The site considered here, on a DUF952 domain-containing protein from Alphaproteobacteria, poses a problem of mixed chemistry. Aromatic and aliphatic side chains lie among acids and bases, so a binder must cover nonpolar surface while finding partners for charges of both signs.

Target sequence: MITKLIYKIFTHEEWKNFQRKNFFFNSLDAESGFVHLSTKKQVEGTIKKYFFDQSILVLVSFKLADLKKNLKWEISRDGNLFPHFYGTLDIKKVYNFKIIRQSL

Starting antibody Fv, heavy and light variable domains: VH: EVQLVESGGGLVQPGGSLRLSCAASGFTFSDYIMNWVRQAPGKGLEWVSYIYQNAAITYYADSVKGRFTISRDNAKNSLYLQMNSLRAEDTAVYYCARRLPRRLPRGRVKVSDYWGQGTLVTVSS VL: DIVMTQSPLSLPVTPGEPASISCRSSQSLLDIEDDNYLDWYLQKPGQSPQLLIYLGSDRASGVPDRFSGSGSGTDFTLKISRVEAEDVGVYYCMQKRDLRTFGQGTRLEIK

Modelled complex:
């Protein structure tokens, strides 16, 4: 059985805060009213476009099944469907994570 | 009808404390991020603080960090601002404000913003 | 903090003529999903502020279509195609990409 995953891209400081507080919500997500998530196919493009100035990122995965009750797929301004989580991410739901190092 | 009513303003000496309240009605209060924004007499707007729906996530402007505490009681539909160590530069009308969550463009639900009428805080010897 | 700079700070306008207000941020406000995290507010004399434009270009509920927002990244413009007497007040831009910061305000007056 294939586990379907959904992703959140964290800055290094955001990842440290998430581990310390056991839940996550940043300023951007607060203004949006939901947590911005990405599919596997959306991750690379999102990093290149919006996180190019970060030397360290943390790619965190969650099981889609754990989030789906509060997950909505909504069209963004660029015309693509993005997963939006109407809730707060819980550290106990983290499936896996990967540190991404970028040359600036 | 959405209503936000601030109260608790008044005259206070420097170093004193005040607690502001904002009573909300006409919407599901617990679904919304709530803000305090202030405006010194004759001056521009200054964001003060906001609090997330679950009350555990708070943010402050540098000018008030350590002195002001935002809180909410979702059961009472109320937002609070505890202001300690008040200074003359804290003199302002304080507004309680609510923002609808973002909607994607392309014909989604229209966004509205609601502000109370404000409550005046005067910090003077 | 992200600094927001408005120009002009005072804008006298003849009724019926267009008006334009500039807002510049110290950092890009463009973020995830191509949204610009920039709002415009109007505070009419004696009133609380009211939202005009959100996310750079979207009009809030009830805002007349003579108001439009444009720009992206660090440079934003609010335009009023034909100024009316009821448009008098102070216009603020506000960034919401990282906390919130208002511009200094632009006072629009009828001359």
């Amino acid at each position: 059985m294939i586990t379907k995953l959904i992703y959140k891209i964290f800055t290094h400081e955001e990842w440290k805060n998430f581990q310390r507080k056991n839940f996550f919500f940043n300023s951007l997500d607060a203004e949006s009213g939901f947590v911005h998530l990405s599919t596997k196919k959306q991750v690379e493009g999102t990093i290149k476009k919006y996180f190019f100035d970060q030397s360290i990122l943390v790619l965190v995965s969650f099981k889609l099944a754990d989030l789906k009750k509060n997950l909505k797929w909504e069209i963004s301004r660029d015309g693509n469907l993005f997963p939006h989580f109407y809730g707060t991410l819980d550290i106990k739901k983290v499936y896996n994570f990967k540190i991404i190092r970028q040359s600036l | 009808e959405v209503q936000l009513v601030e109260s608790g303003g008044g005259l206070v000496q420097p170093g004193g404390s005040l607690r502001l309240s904002c009573a909300a009605s006409g919407f599901t209060f617990s679904d919304y991020i709530m803000n305090w924004v202030r405006q010194a007499p004759g001056k521009g707007l200054e964001w003060v603080s906001y609090i997330y729906q679950n009350a555990a996530i708070t943010y402050y402007a540098d000018s008030v960090k350590g002195r002001f505490t935002i809180s909410r009681d979702n059961a009472k539909n109320s937002l609070y601002l505890q202001m300690n160590s008040l200074r003359a530069e804290d003199t302002a009308v304080y507004y309680c404000a609510r923002r609808l969550p973002r909607r994607l463009p392309r014909g989604r639900v229209k966004v509205s913003d609601y502000w109370g009428q404000g409550t005046l805080v005067t910090v003077s010897s | 903090d992200i600094v927001m700079t408005q120009s002009p700070l005072s804008l006298p306008v003849t009724p019926g003529e267009p008006a334009s207000i500039s807002c510049r941020s110290s950092q890009s406000l463009l973020d995830i999903e191509d949204d610009n995290y920039l709002d415009w507010y109007l505070q009419k004399p004696g009133q609380s502020p009211q939202l005009l434009i959100y996310l750079g270009s979207d009009r809030a509920s009830g805002v007349p279509d003579r108001f439009s927002g444009s720009g992206s990244g660090t440079d934003f413009t609010l335009k009023i195609s034909r100024v009316e007497a009821e448009d008098v007040g102070v216009y603020y831009c506000m960034q919401k990409r990282d906390l919130r910061t208002f511009g200094q305000g632009t006072r629009l007056e009828i001359k």

Numbering runs sequentially along each chain, without an antibody numbering scheme. All structures and binding outcomes below are computed, and none comes from experiment. Each step mutates the best design so far, called the reference, and is compared with it.

In the starting model, heavy CDR-H2 lies against target F23, F25 and S27. Light CDR-L1 reaches a pocket lined by target H36, Y50, F82 and H84, while charged light-chain residues meet target E31, K49 and R77.

## Step 1: light D58G

Light D58G sharply decreases predicted affinity. In the reference, this CDR-L2 aspartate forms a salt bridge with target R77, which glycine cannot do. The mutant cannot be placed reliably on the target, so attributing the decrease to the missing charge pair is an inference. The starting design remains the reference.

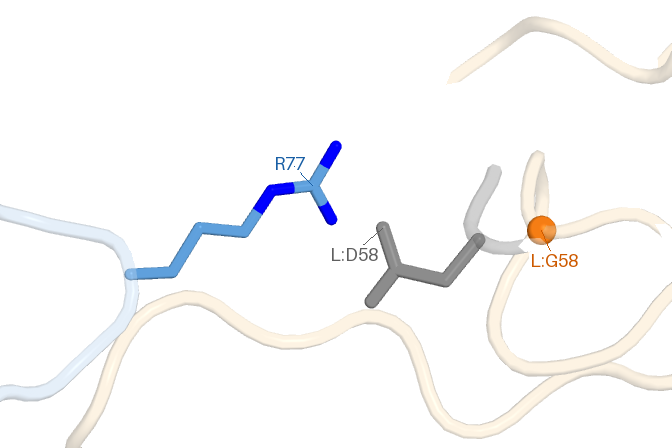
Light D58G beside target R77, with the old side chain in gray, the new in orange and target residues in blue. Only one of the repeated predictions is pictured each time, with dashes for its possible hydrogen bonds; the description keeps to bonds found in a majority of the models.

## Step 2: light R97Y

With light R97Y, the design underperforms in silico and is dropped. The CDR-L3 arginine only grazes target S27 and L28, and the mutant's binding mode is uncertain. Such slight contacts do not explain the result.

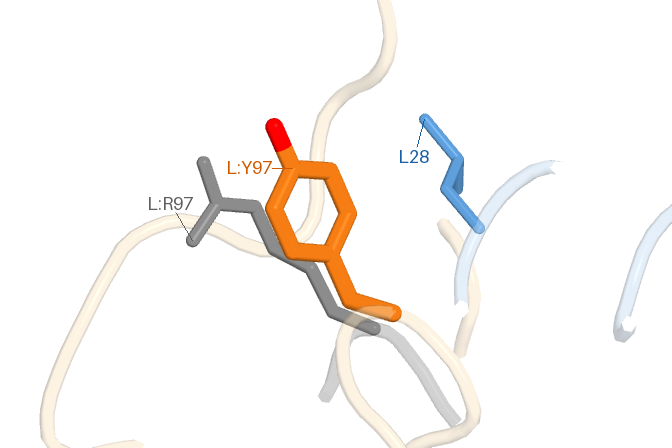
Light R97Y near target L28.

## Step 3: heavy Y59G

Predicted affinity decreases with heavy Y59G, which is also set aside. This CDR-H2 tyrosine makes only marginal contact with target F25. Glycine removes the ring and loosens the backbone, which might unsettle neighbouring heavy I57 against target F23 and F25, but no dependable model of the complex confirms this.

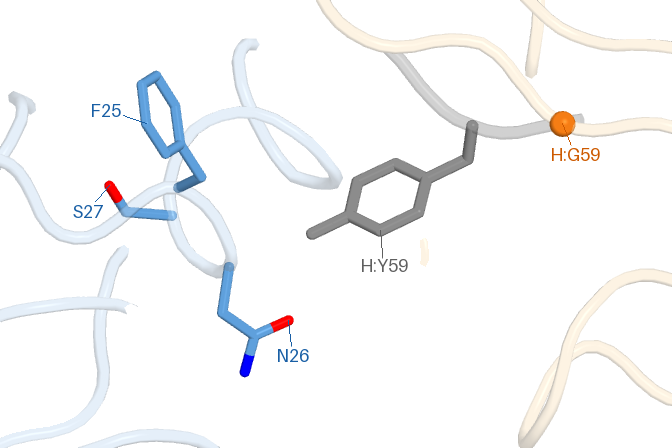
Heavy Y59G near target F25, N26 and S27.

## Step 4: heavy Y59I + light D58L

Heavy Y59I + light D58L underperforms by a wide margin in silico, leaving the reference unchanged. Isoleucine replaces the ring near target F25, and leucine removes a charge partner of target R77. The new contacts are unresolved. The lost salt bridge is a plausible cause, given step 1, but the two mutations cannot be separated here.

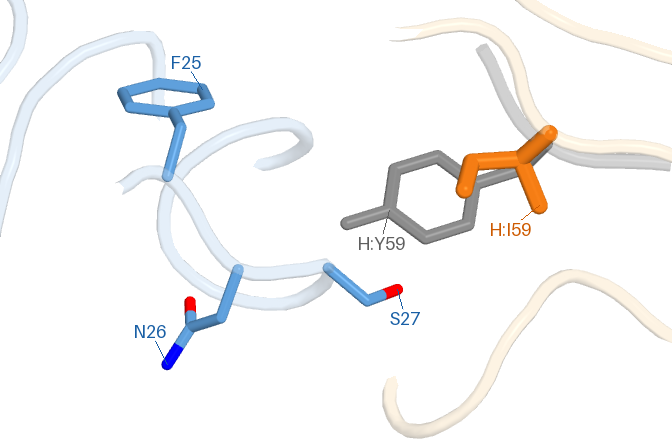
Heavy Y59I, overlaid on the earlier design's pose, near target F25, N26 and S27.

## Step 5: light E33W

Light E33W brings a large decrease in predicted affinity and is discarded. The CDR-L1 glutamate hydrogen-bonds to target H36 and H84, makes a backbone hydrogen bond with target Y50, and rests against target S76, F82 and H84. The mutant has no well-defined placement. Although the pocket is aromatic, tryptophan is probably too bulky, and it cannot accept hydrogen bonds as a carboxylate does.

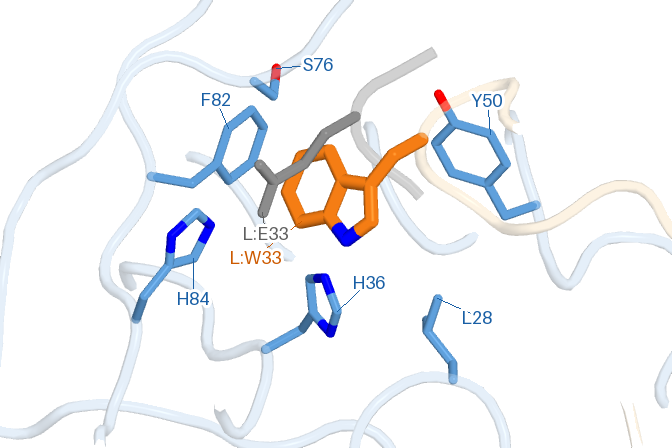
Light E33W among target L28, H36, Y50, S76, F82 and H84.

## Step 6: light L55S + S57G

Predicted affinity decreases steeply for light L55S + S57G, and neither mutation is kept. Both original CDR-L2 residues brush target R77, and the mutant's contacts remain uncertain. Smaller residues may leave the loop less able to position light D58, though the contacts establish neither this mechanism nor which mutation matters.

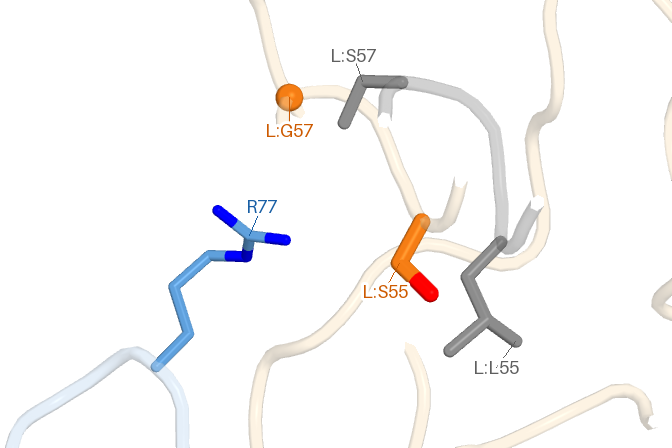
Light L55S + S57G near target R77.

## Step 7: light R100H

Light R100H underperforms the reference in silico and is not retained. The CDR-L3 arginine forms a salt bridge with target E31. Histidine is shorter and mostly uncharged at neutral pH, so it probably cannot maintain that pairing, although the mutant's orientation is too uncertain to tell.

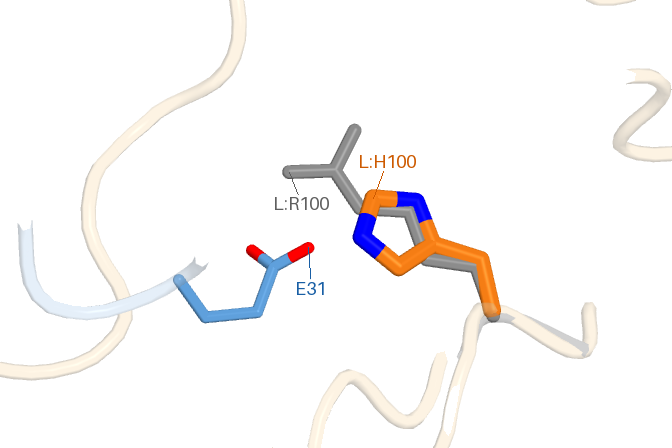
Light R100H, overlaid on the earlier design's pose, beside target E31.

## Step 8: heavy R102Q + light E33D

Combining heavy R102Q + light E33D decreases predicted affinity, so the reference stands. Glutamine removes the charge of a CDR-H3 residue lying against target S32. Aspartate keeps the light-chain acid but shortens it by one methylene, perhaps leaving target H36 and H84 out of reach. No reliable complex emerges, and either mutation could be responsible.

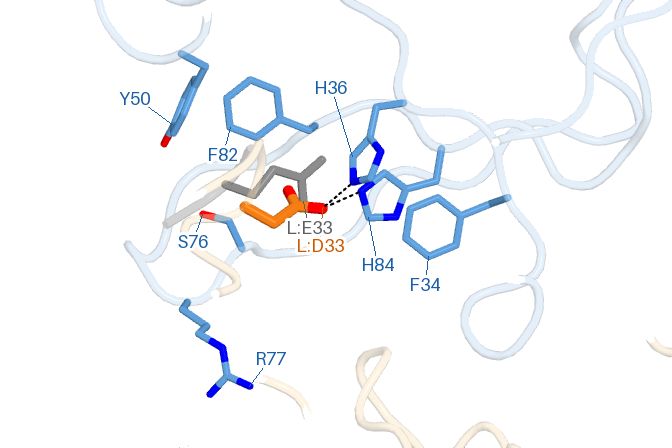
Light E33D among target F34, H36, Y50, S76, R77, F82 and H84.

## Step 9: light I32L + R97Y

In silico, light I32L + R97Y underperforms severely and is dropped. The CDR-L1 isoleucine nestles against target L28, H36, Y50 and F51, whereas the mutant's contacts cannot be assigned. Light R97Y alone cost less in step 2, suggesting that leucine adds a penalty, perhaps because its different branching fits this patch poorly.

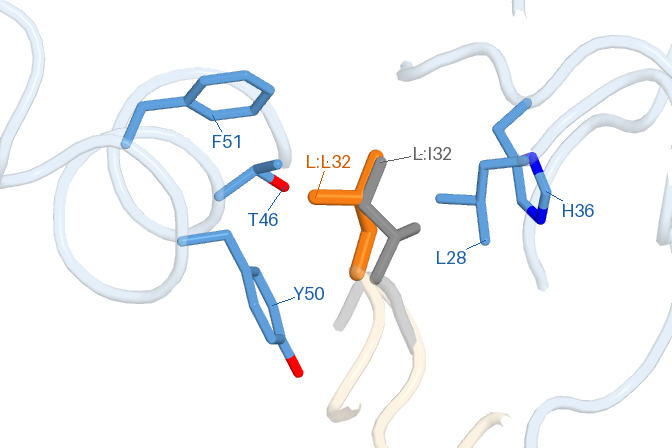
Light I32L among target L28, H36, T46, Y50 and F51.

## Step 10: light L99I

For light L99I, predicted affinity decreases, and leucine stays. This CDR-L3 residue has no persistent contact with the target, and the mutant is not placed with confidence. The contacts offer no explanation, though branching closer to the backbone might alter the loop.

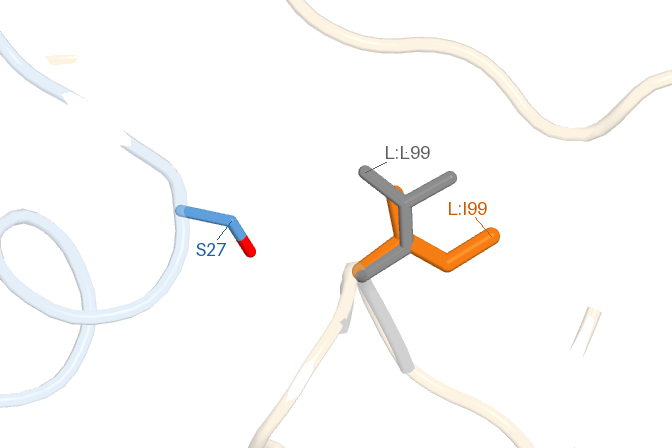
Light L99I, overlaid on the earlier design's pose, with target S27.

## Step 11: light L99Y

Light L99Y leaves predicted affinity essentially unchanged and is not adopted. Like leucine, tyrosine makes no lasting contact with the target. Tolerance of this larger residue suggests that size was not the difficulty with isoleucine.

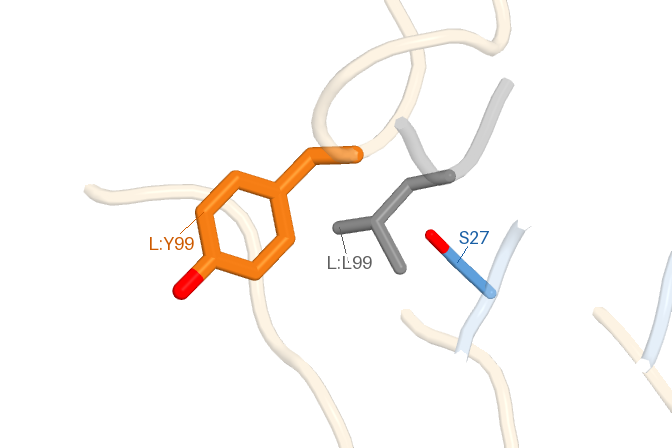
Light L99Y shown with target S27.

## Step 12: light I32R

Light I32R outperforms the starting design in silico and becomes the reference. Arginine keeps contact with target Y50 and adds T46, but gives up target L28, H36 and F51 and approaches the like charge of target K8. Light E33 and D34 also lose their backbone hydrogen bonds with target Y50.

Elsewhere, heavy R99 gains a hydrogen bond to the backbone of target A30 and contact with target E31, while heavy R102 meets target F34. The benefit may therefore come from a shift across the interface more than from the arginine's local fit.

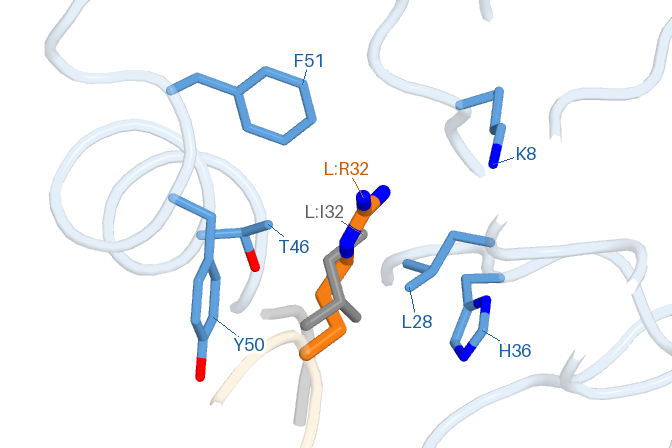
Light I32R among target K8, L28, H36, T46, Y50 and F51.

## Step 13: heavy P101R + light D31Y

Predicted affinity increases with heavy P101R + light D31Y, and both are carried forward alongside light R32. The CDR-H3 proline only skimmed target S32. Arginine lies against target F34, forms a salt bridge with target E74 and hydrogen-bonds to target Y86. In CDR-L1, tyrosine preserves the aspartate's contact with target L28 and its backbone hydrogen bond with target Y50, while adding packing against Y50.

Heavy Y50 now touches target E31, heavy R103 meets target K72, and heavy G107 forms a backbone-to-backbone hydrogen bond with target I75. Heavy R99 loses its interactions with target A30 and E31. Both new side chains seem to suit their surroundings, but neither can be credited alone.

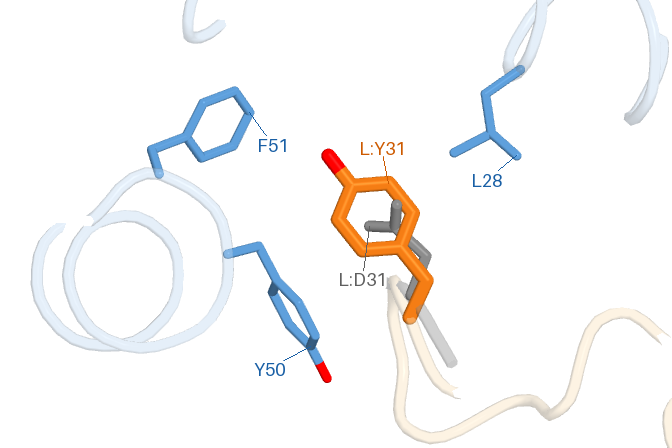
Light D31Y beside target L28, Y50 and F51.

## Step 14: light D58L

On this new background, light D58L greatly decreases predicted affinity and is discarded. The salt bridge with target R77 gives way to a glancing contact. Light D34 gains a backbone hydrogen bond with that arginine, while heavy Y50 loses its bond to the backbone of target S27. Since glycine and leucine both fare badly here, the carboxylate is probably what matters.

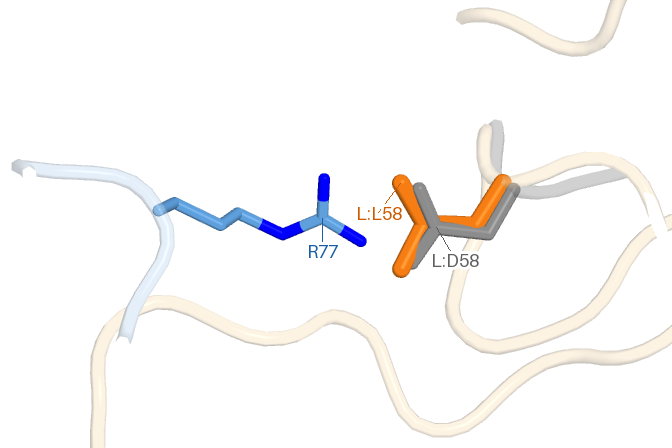
Light D58L beside target R77.

## Step 15: light Y31D + R97S

Light Y31D + R97S underperforms markedly in silico, and the step 13 design remains the reference. The restored aspartate still touches target L28 but lacks the tyrosine's packing and backbone hydrogen bond with target Y50. Serine, like the arginine before it, is peripheral, grazing target S27 and L28.

Heavy Y52 gains a hydrogen bond to the backbone of target A30, but heavy Y50 and Y59 lose theirs to the backbone of target S27. The result is consistent with a useful ring at light 31, although light R97S may share the responsibility.

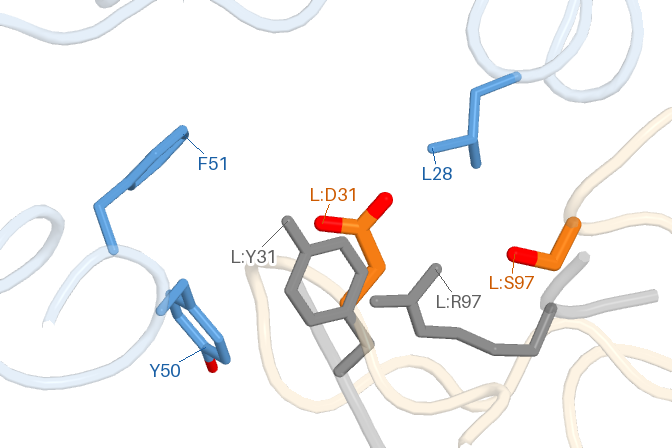
Light Y31D + R97S, with target L28, Y50 and F51.

## Step 16: light R32I

With light R32I, predicted affinity increases, and this design becomes the reference. On this background arginine contacts target L28, H36 and Y50 but still sits near target K8. Isoleucine keeps those three contacts, regains target F51 and removes the likely repulsion. Because the opposite exchange helped in step 12, the preference appears to depend on context: with heavy R101 and light Y31 present, any shift that arginine encouraged may no longer be useful.

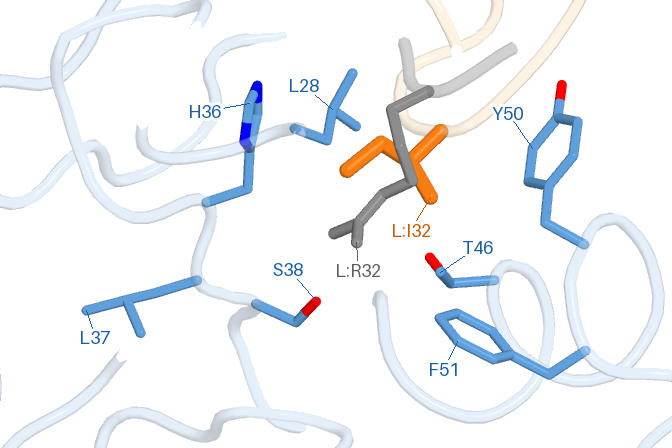
Light R32I among target L28, H36, L37, S38, T46, Y50 and F51.

## The resulting design and the demands of the site

The best design overall is that of step 16. It differs from the start only by heavy P101R + light D31Y, outperforms it by a large margin in silico, and has a confidently modelled interface.

Final sequences: VH: EVQLVESGGGLVQPGGSLRLSCAASGFTFSDYIMNWVRQAPGKGLEWVSYIYQNAAITYYADSVKGRFTISRDNAKNSLYLQMNSLRAEDTAVYYCARRLRRRLPRGRVKVSDYWGQGTLVTVSS VL: DIVMTQSPLSLPVTPGEPASISCRSSQSLLYIEDDNYLDWYLQKPGQSPQLLIYLGSDRASGVPDRFSGSGSGTDFTLKISRVEAEDVGVYYCMQKRDLRTFGQGTRLEIK

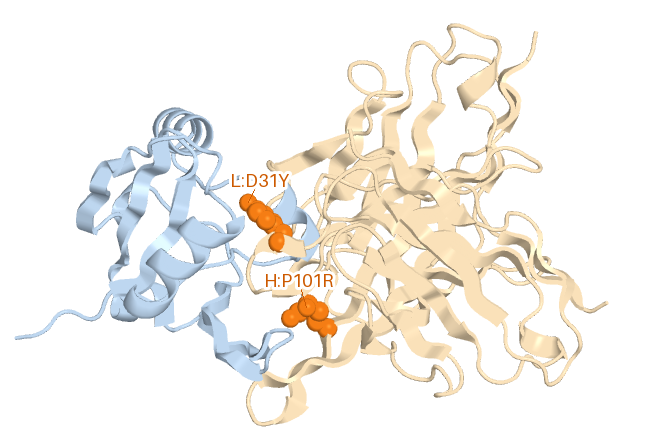
The whole final complex, with the target in pale blue, the binder in pale orange and the side chains that differ from the start as orange spheres.

The predictions favor preserving the polar anchors: aspartate at light 58 for target R77, glutamate at light 33 for the pocket around target H84, and arginine at light 100 for target E31. They also favor arginine at heavy 101, facing target F34, E74 and Y86, together with tyrosine at light 31, against target L28 and Y50. Once that pair is present, isoleucine is preferred to arginine at light 32. Tyrosine is favored at heavy 59, where it hydrogen-bonds to the backbone of target N26 and S27 in the final model.

The predictions argue against neutralizing the charged anchors, putting tryptophan in the histidine-lined pocket, or trimming light L55 and S57 together. Even positions with little target contact call for care, since light R97Y and L99I both decrease predicted affinity. Above all, the models favor a binder that pairs with target R77, E31 and E74 while covering the nonpolar patch around target L28, Y50 and F51.